Changes to a nanobody against Lysinibacillus YjcQ

The target is the YjcQ protein from Lysinibacillus, possibly a single domain of it: MNKETIEKRKDLRMHLLIHLYEHYFKNKDKARYLRMKTEDIIADSETELAYKYLVDKGFVKNQSTSSITTLIITVDGIDFLESHILN

The starting design is a 123-residue nanobody: QVQLQESGGGLVQAGGSLRLSCTTSGLTSSIYNLSWFRQAPGEEREFVGAILWLVPITDYADSVKGRFTISRDNAKNTFYLQMNSLKTEDTAVYYCAARSIKSLLVGGEYDYWGQGTQVTVSS

Structure prediction before any mutation:
């Protein structure tokens, strides 16, 4: 395992968390949950592992059917991102 | 360094289709997303759509949903705007842009911009 792979995985986790943060705070959209096709998540194993990491860390909650996955950032995920912005 | 260059603009009749290309260089995993913007004469620059850099999650302005599609070809370092069912109000200079994670986190603007390509839709 090399540094570049580790950094790519860290960057991917941050990407996905930021995306959910932005979705959560969109004023035009009353739904805080992001709805995705489950197939779009599982098509790429790195993306699937990144979401699983965020869920296991407590930064994201998910619910999945065979066709639809919903995702929402948690308060802990929000606090984590805002700590990085302020510090 | 990150550079962006648009191509594929031109004149097209209403109802027609056009595909814009943005050739990229120097993009790293520190880039958050790529976007298309457009600006008509006398108007403010308008968001058209975006794609996340590390995953192909897209978002579109309501005015273009269902008509425009963003995609990319990593082997060619190029991302595209496929424009279908074009209307005269789609006439504008189209820009591609990229935003870093750092700029996003501090509420900043897009870091890198192309030069723009003219799209003219005639009736």

Residues are numbered sequentially along each chain, not by an antibody scheme. All structures and binding changes here are computed, not measured.

The nanobody sits mainly against the target helix bearing Asp11, His15, Ile18, His19 and Glu22. Its CDR1 hydrogen bonds to this helix through Ser29, Ile31 and Tyr32. CDR2 supplies a cluster of aliphatic side chains and a salt bridge from Asp59 to target Lys26. CDR3 lies against the same helix and reaches target Ile85. This design is the first running best.

The first mutant is Y32L, in CDR1. Tyr32 packs against target His15, Ile18 and Glu22, and hydrogen bonds to His15, Glu22 and the His19 backbone. According to the prediction, Y32L makes the binder worse at holding the target. No reliable pose emerges. Leucine has neither the ring nor the hydroxyl, so it probably cannot serve this partly polar surface.

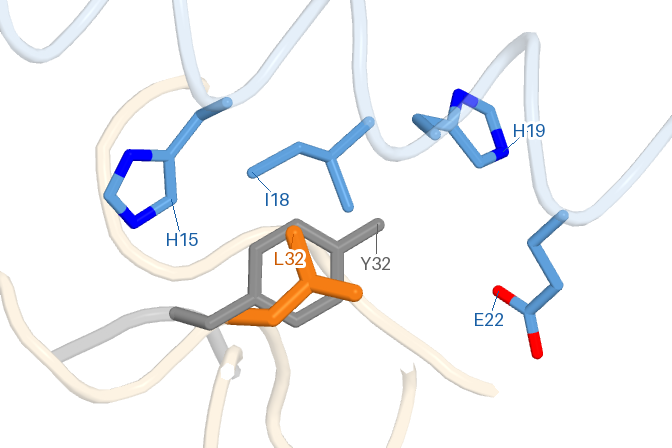
Y32L beside target His15, Ile18, His19 and Glu22, with the old side chain gray, the new one orange and target residues blue. In every panel, a dashed line is a polar contact in that particular model; the text follows the consensus of the predictions, so the two can differ.

Next is L54S+L104Y. Leu54 in CDR2 rests on target Asp11, Leu12 and His15, and Leu104 in CDR3 on Ile18 and Glu22. With this pair, the binder ends up binding worse in the model, and its placement is uncertain. Serine may give up nonpolar packing and tyrosine may crowd the helix, but the effects cannot be separated.

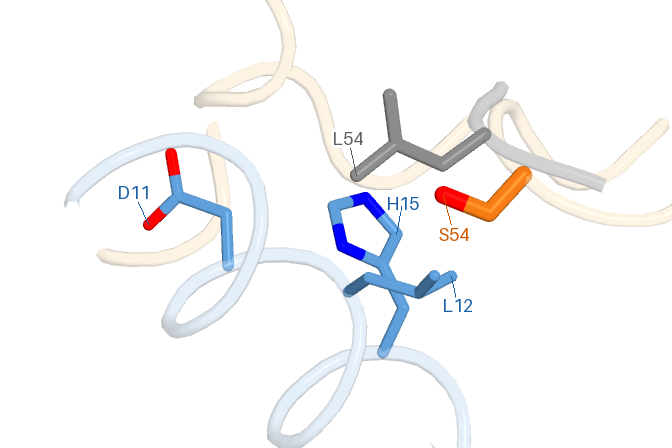
L54S with target Asp11, Leu12 and His15.

L54F+I57E combines another change at Leu54 with one at Ile57, which lies against target His19 and Met36. Predicted binding strength seems lower than for the running best. There is no dependable pose to inspect. A bulky ring at 54 or a charge beside the target's methionine could each be responsible.

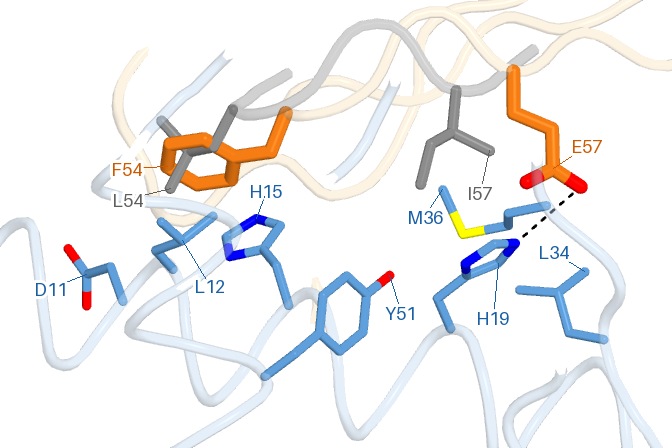
L54F+I57E among target Asp11, Leu12, His15, His19, Leu34, Met36 and Tyr51.

In I31Q+L52N, two aliphatic residues become amides. Ile31 makes a backbone hydrogen bond with target His15, and Leu52 in CDR2 packs against His19. On assessment, the binder is predicted to underperform the running best. The model cannot place it with confidence. Loss of nonpolar cover on His19 is plausible, though neither change is isolated.

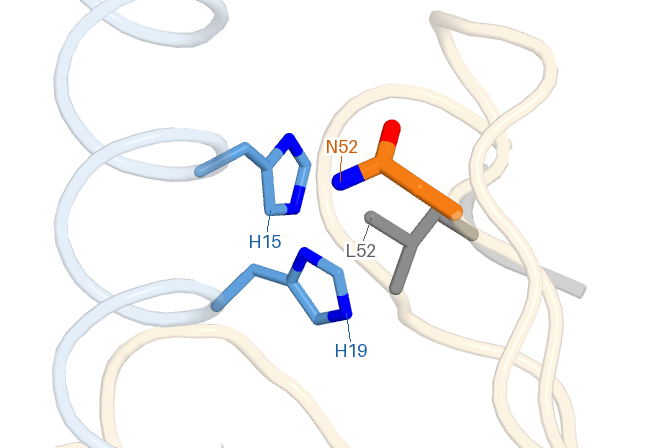
L52N with target His15 and His19.

V55A+L104A shortens two side chains. Val55 in CDR2 contacts target Leu16, while Leu104 contacts Ile18 and Glu22. Logged against the running best, this mutant is predicted to be far better, and it takes over.

Ala55 only grazes target Leu12, Leu16 and Thr47, and Ala104 only grazes Ile18 and Glu22. Elsewhere, binder Pro56 now meets target Asp44, and Asp59 both packs on and hydrogen bonds to His19. Ser29 loses its packing on Asp11, Ile31 its bond to His15, and Ile57 its contact with His19. Less bulk may let the loops settle differently, but neither alanine can take the credit alone.

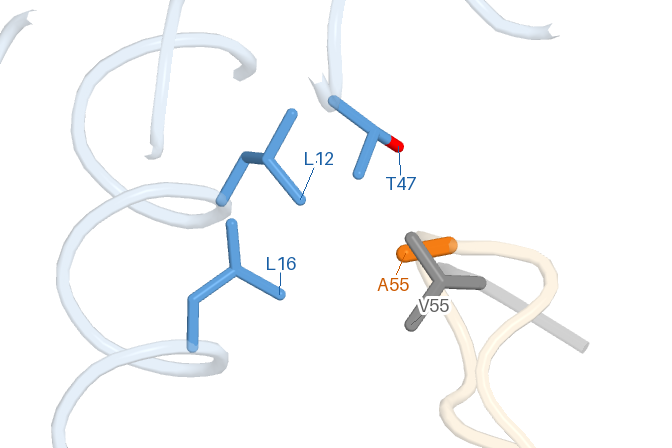
V55A with target Leu12, Leu16 and Thr47.

L54F is now tried alone on the double-alanine design, where Leu54 touches target Lys8, Asp11, Leu12 and His15. If the binder takes on L54F, its engagement is expected to be severely impaired. Phe54 keeps these contacts except for Lys8, and binder Ile31 regains its backbone bond to His15. A broad, rigid ring probably fits this stretch of helix less well than leucine.

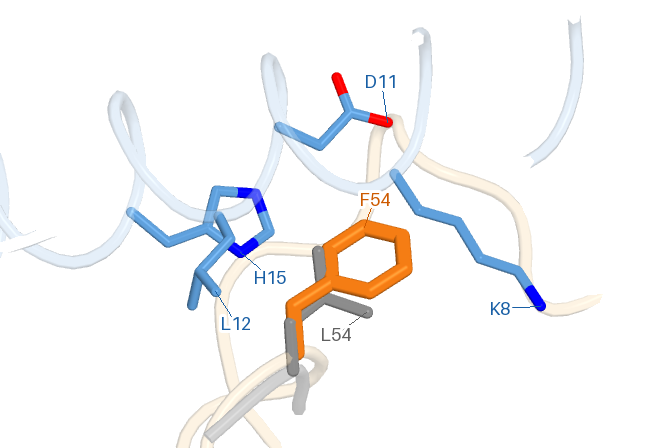
L54F with target Lys8, Asp11, Leu12 and His15.

L34I alters binder Leu34 in CDR1, which has no lasting contact with the target. According to the prediction, the change makes the binder no better or worse at holding on. Ile34 also stays clear of the interface, consistent with a mild swap away from the target. Leucine stays.

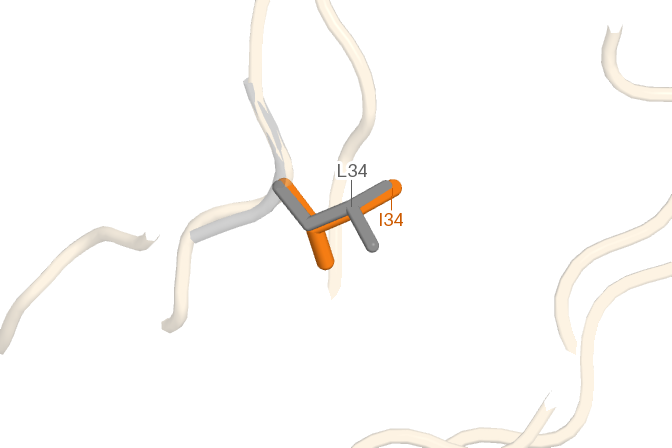
L34I, with no target residue close enough to draw.

Y32H+V106N follows. Tyr32 now packs against target His15, Ile18 and His19 and hydrogen bonds to Glu22 and the His19 backbone, while Val106 in CDR3 brushes Ile85. The binder ends up binding far worse in the model.

His32 bonds to His15 and packs on His15 and Ile18, but no longer engages His19 or Glu22. Asn106 still brushes Ile85. New contacts from binder Ser29 to Asp11 and His15, and from Ile57 to Tyr51, do not compensate. Given Y32L, losing tyrosine's reach is the likelier cause, although V106N may contribute.

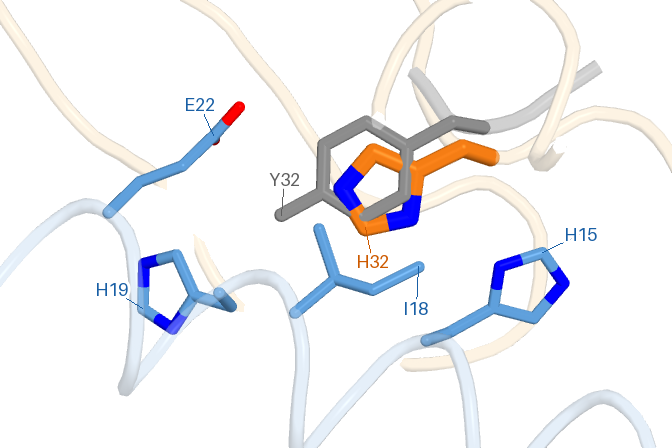
Y32H with target His15, Ile18, His19 and Glu22.

In I31M+L54Y, the changes fall on Ile31, which only skims target His15, and on Leu54, which spans Lys8, Asp11, Leu12 and His15. Computed binding strength seems far lower than for the running best. Met31 makes a backbone bond to His15, but Tyr54 loses Lys8 and binder Ser29 loses its hydrogen bond to Asp11. The resemblance to L54F suggests that the ring is the problem.

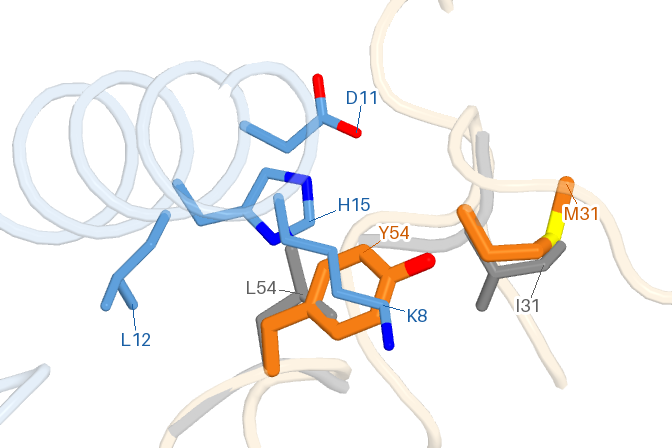
I31M+L54Y with target Lys8, Asp11, Leu12 and His15.

I31L+L54M changes the same two residues, this time without a ring. Assessed in the model, the binder underperforms the running best. Leu31 and Met54 reproduce the old contacts, but the Ser29 bond to target Asp11 and the Asp59 packing on His19 disappear. The penalty is smaller than with a ring at 54, perhaps because methionine can flex to fit, though I31L clouds the comparison.

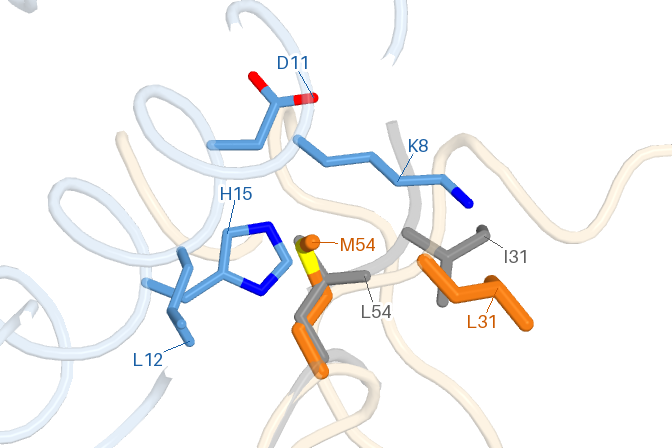
I31L+L54M with target Lys8, Asp11, Leu12 and His15.

S30H replaces Ser30, a CDR1 residue with no steady partner on the target. The predicted comparison with the running best comes out about equivalent. His30 finds no partner either, and the loss of Asp59 packing on target His19 has no evident cost. Serine stays.

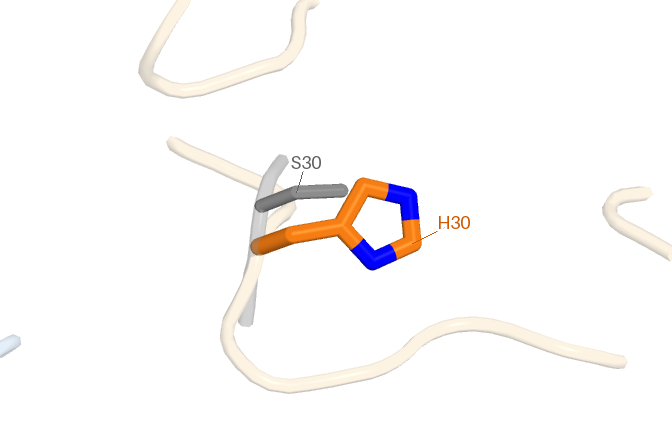
S30H, with no target residue close enough to draw.

I57Y alters Ile57, which now rests on target Met36. If the binder takes on this change, the model expects its engagement to be greatly impaired. No trustworthy pose results. Tyrosine may be too large for the space beside the target strand that carries Met36.

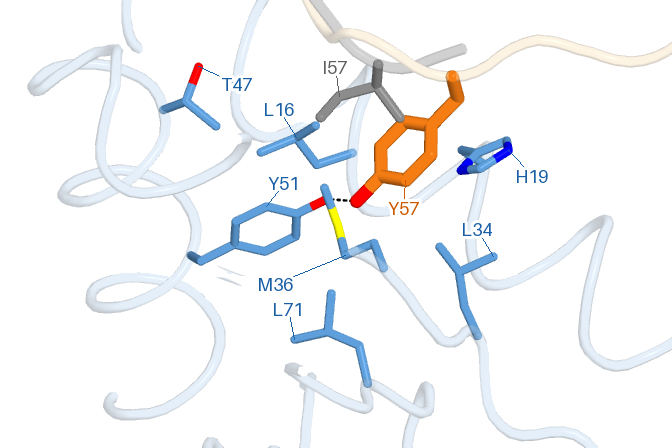
I57Y among target Leu16, His19, Leu34, Met36, Thr47, Tyr51 and Leu71.

I57K puts lysine at the same contact with target Met36. According to the prediction, it makes the binder far worse at holding the target. The pose is again unresolved. Taken with tyrosine here and glutamate in the earlier pair, this suggests a site that suits a compact, uncharged side chain.

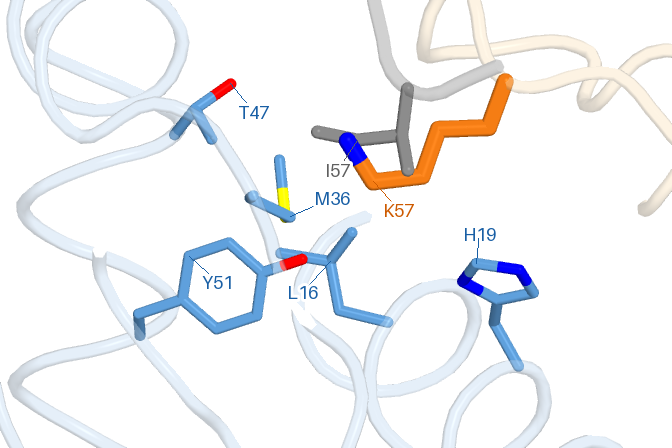
I57K among target Leu16, His19, Met36, Thr47 and Tyr51.

I101V removes one carbon from Ile101, the CDR3 residue packed against target His15. With I101V, the binder ends up binding better in the prediction, and this becomes the running best. Val101 keeps the contact, while binder Ser29 gains packing on Asp11 and a backbone hydrogen bond to His15. The smaller side chain may give CDR1 room to approach the helix.

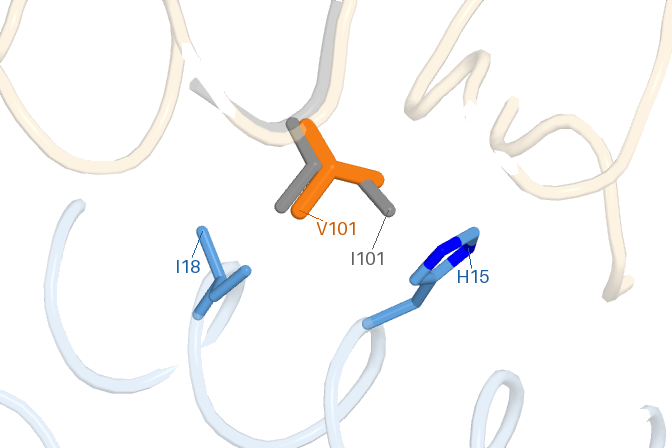
I101V with target His15 and Ile18.

L34I is tried on the design carrying Val101, where binder Leu34 still lies away from the target. Modelled binding strength seems level with the running best. Isoleucine again makes no lasting contact and is not kept.

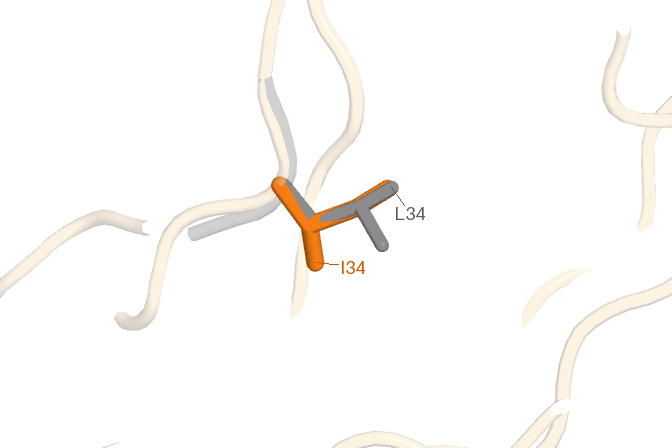
L34I on the Val101 design, with no target residue close enough to draw.

L54Y+D59N changes two CDR2 residues. Leu54 packs on target Asp11, Leu12 and His15, and Asp59 lies against His19 and hydrogen bonds to it. On assessment, the binder is predicted to underperform the running best by a wide margin.

Tyr54 loses Leu12, Asn59 has no steady contact, and binder Ser29 lets go of Asp11 and His15. A ring at 54 is again suspect. The carboxylate at 59 may also suit His19 better than an amide does, but this pair cannot establish that.

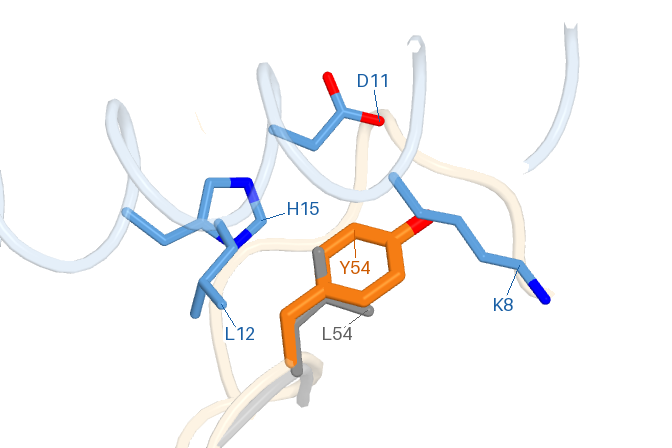
L54Y with target Lys8, Asp11, Leu12 and His15.

L105F enlarges Leu105 in CDR3, which packs between target Ile18 and Ile85. Set against the running best, it is computed to be worse. Phe105 keeps Ile85 and reaches Tyr21, Leu81 and Glu82, but leaves Ile18. The ring may sit less snugly between the two helices, so a wider reach need not mean a better fit.

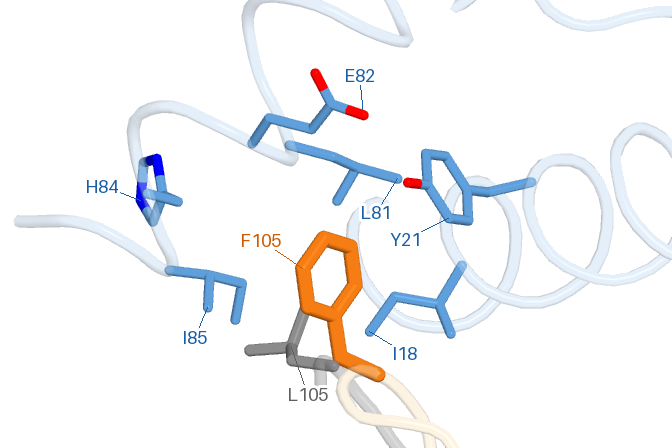
L105F among target Ile18, Tyr21, Leu81, Glu82, His84 and Ile85.

S30H is tried on the Val101 design, with Ser30 still making no steady contact. If the binder takes on S30H, its predicted engagement is preserved. His30 likewise stays off the target, and the running best is unchanged.

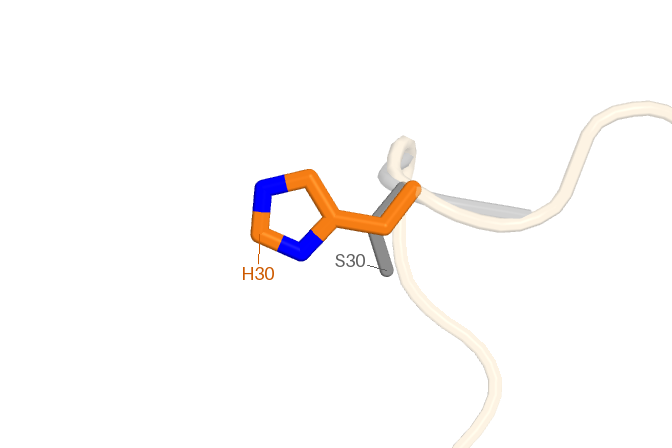
S30H on the Val101 design, with no target residue close enough to draw.

S30H+V101P pairs that change at the noncontacting Ser30 with one at Val101, which packs on target His15. According to the prediction, the pair makes the binder better at holding the target, and both changes are kept.

His30 remains unengaged, and Pro101 only lightly touches His15 and Ile18. Binder Tyr32 gains packing on Glu22 and Leu105 gains Tyr21 and Leu81, while Ser29 loses its contacts with Asp11 and His15. Since S30H alone is neutral on this background, proline probably drives the gain, perhaps by constraining the shape of CDR3.

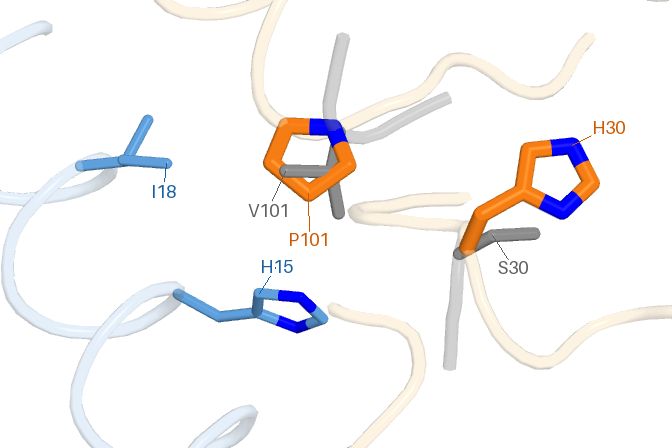
S30H+V101P with target His15 and Ile18.

The overall best design carries S30H+V55A+I101P+L104A. It is predicted to bind far better than the start, with a confidently modelled interface, and its sequence is: QVQLQESGGGLVQAGGSLRLSCTTSGLTSHIYNLSWFRQAPGEEREFVGAILWLAPITDYADSVKGRFTISRDNAKNTFYLQMNSLKTEDTAVYYCAARSPKSALVGGEYDYWGQGTQVTVSS

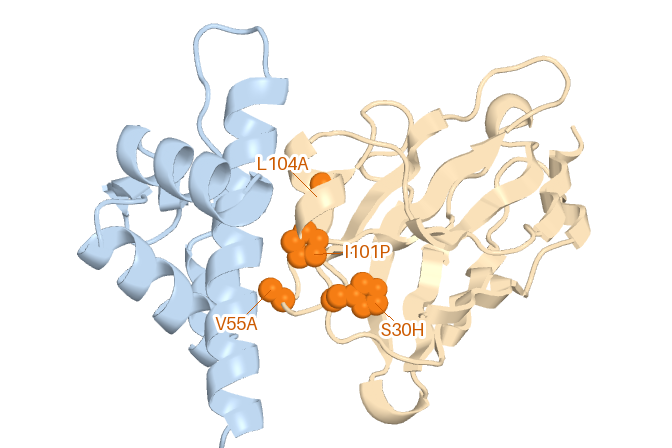
The whole final complex, with the target pale blue, the binder pale orange and side chains that differ from the start as orange spheres.

Against this target, the predictions favor tyrosine at binder position 32, whose ring covers His15, Ile18, His19 and Glu22 and which hydrogen bonds to Glu22 and the His19 backbone. They favor aliphatic side chains at the main packing sites: Leu54 on target Asp11, Leu12 and His15, Ile57 on Met36, and Leu105 on Tyr21, Leu81, Ile85 and Leu86. Binder Leu52 and Asp59 attend to target His19, though each is only tested in a pair. Untested contacts complete the interface, with binder Pro56 on Asp44, Lys102 on Ile85, and Arg99 forming a salt bridge to Glu22.

The predictions also favor less bulk nearby, with alanines at 55 and 104 taken together and valine or, apparently better, proline at 101. Positions 30 and 34 tolerate the swaps tried. They argue against replacing Tyr32 with a shorter residue, against aromatic rings at 54, 57 or 105, and against a charge at 57.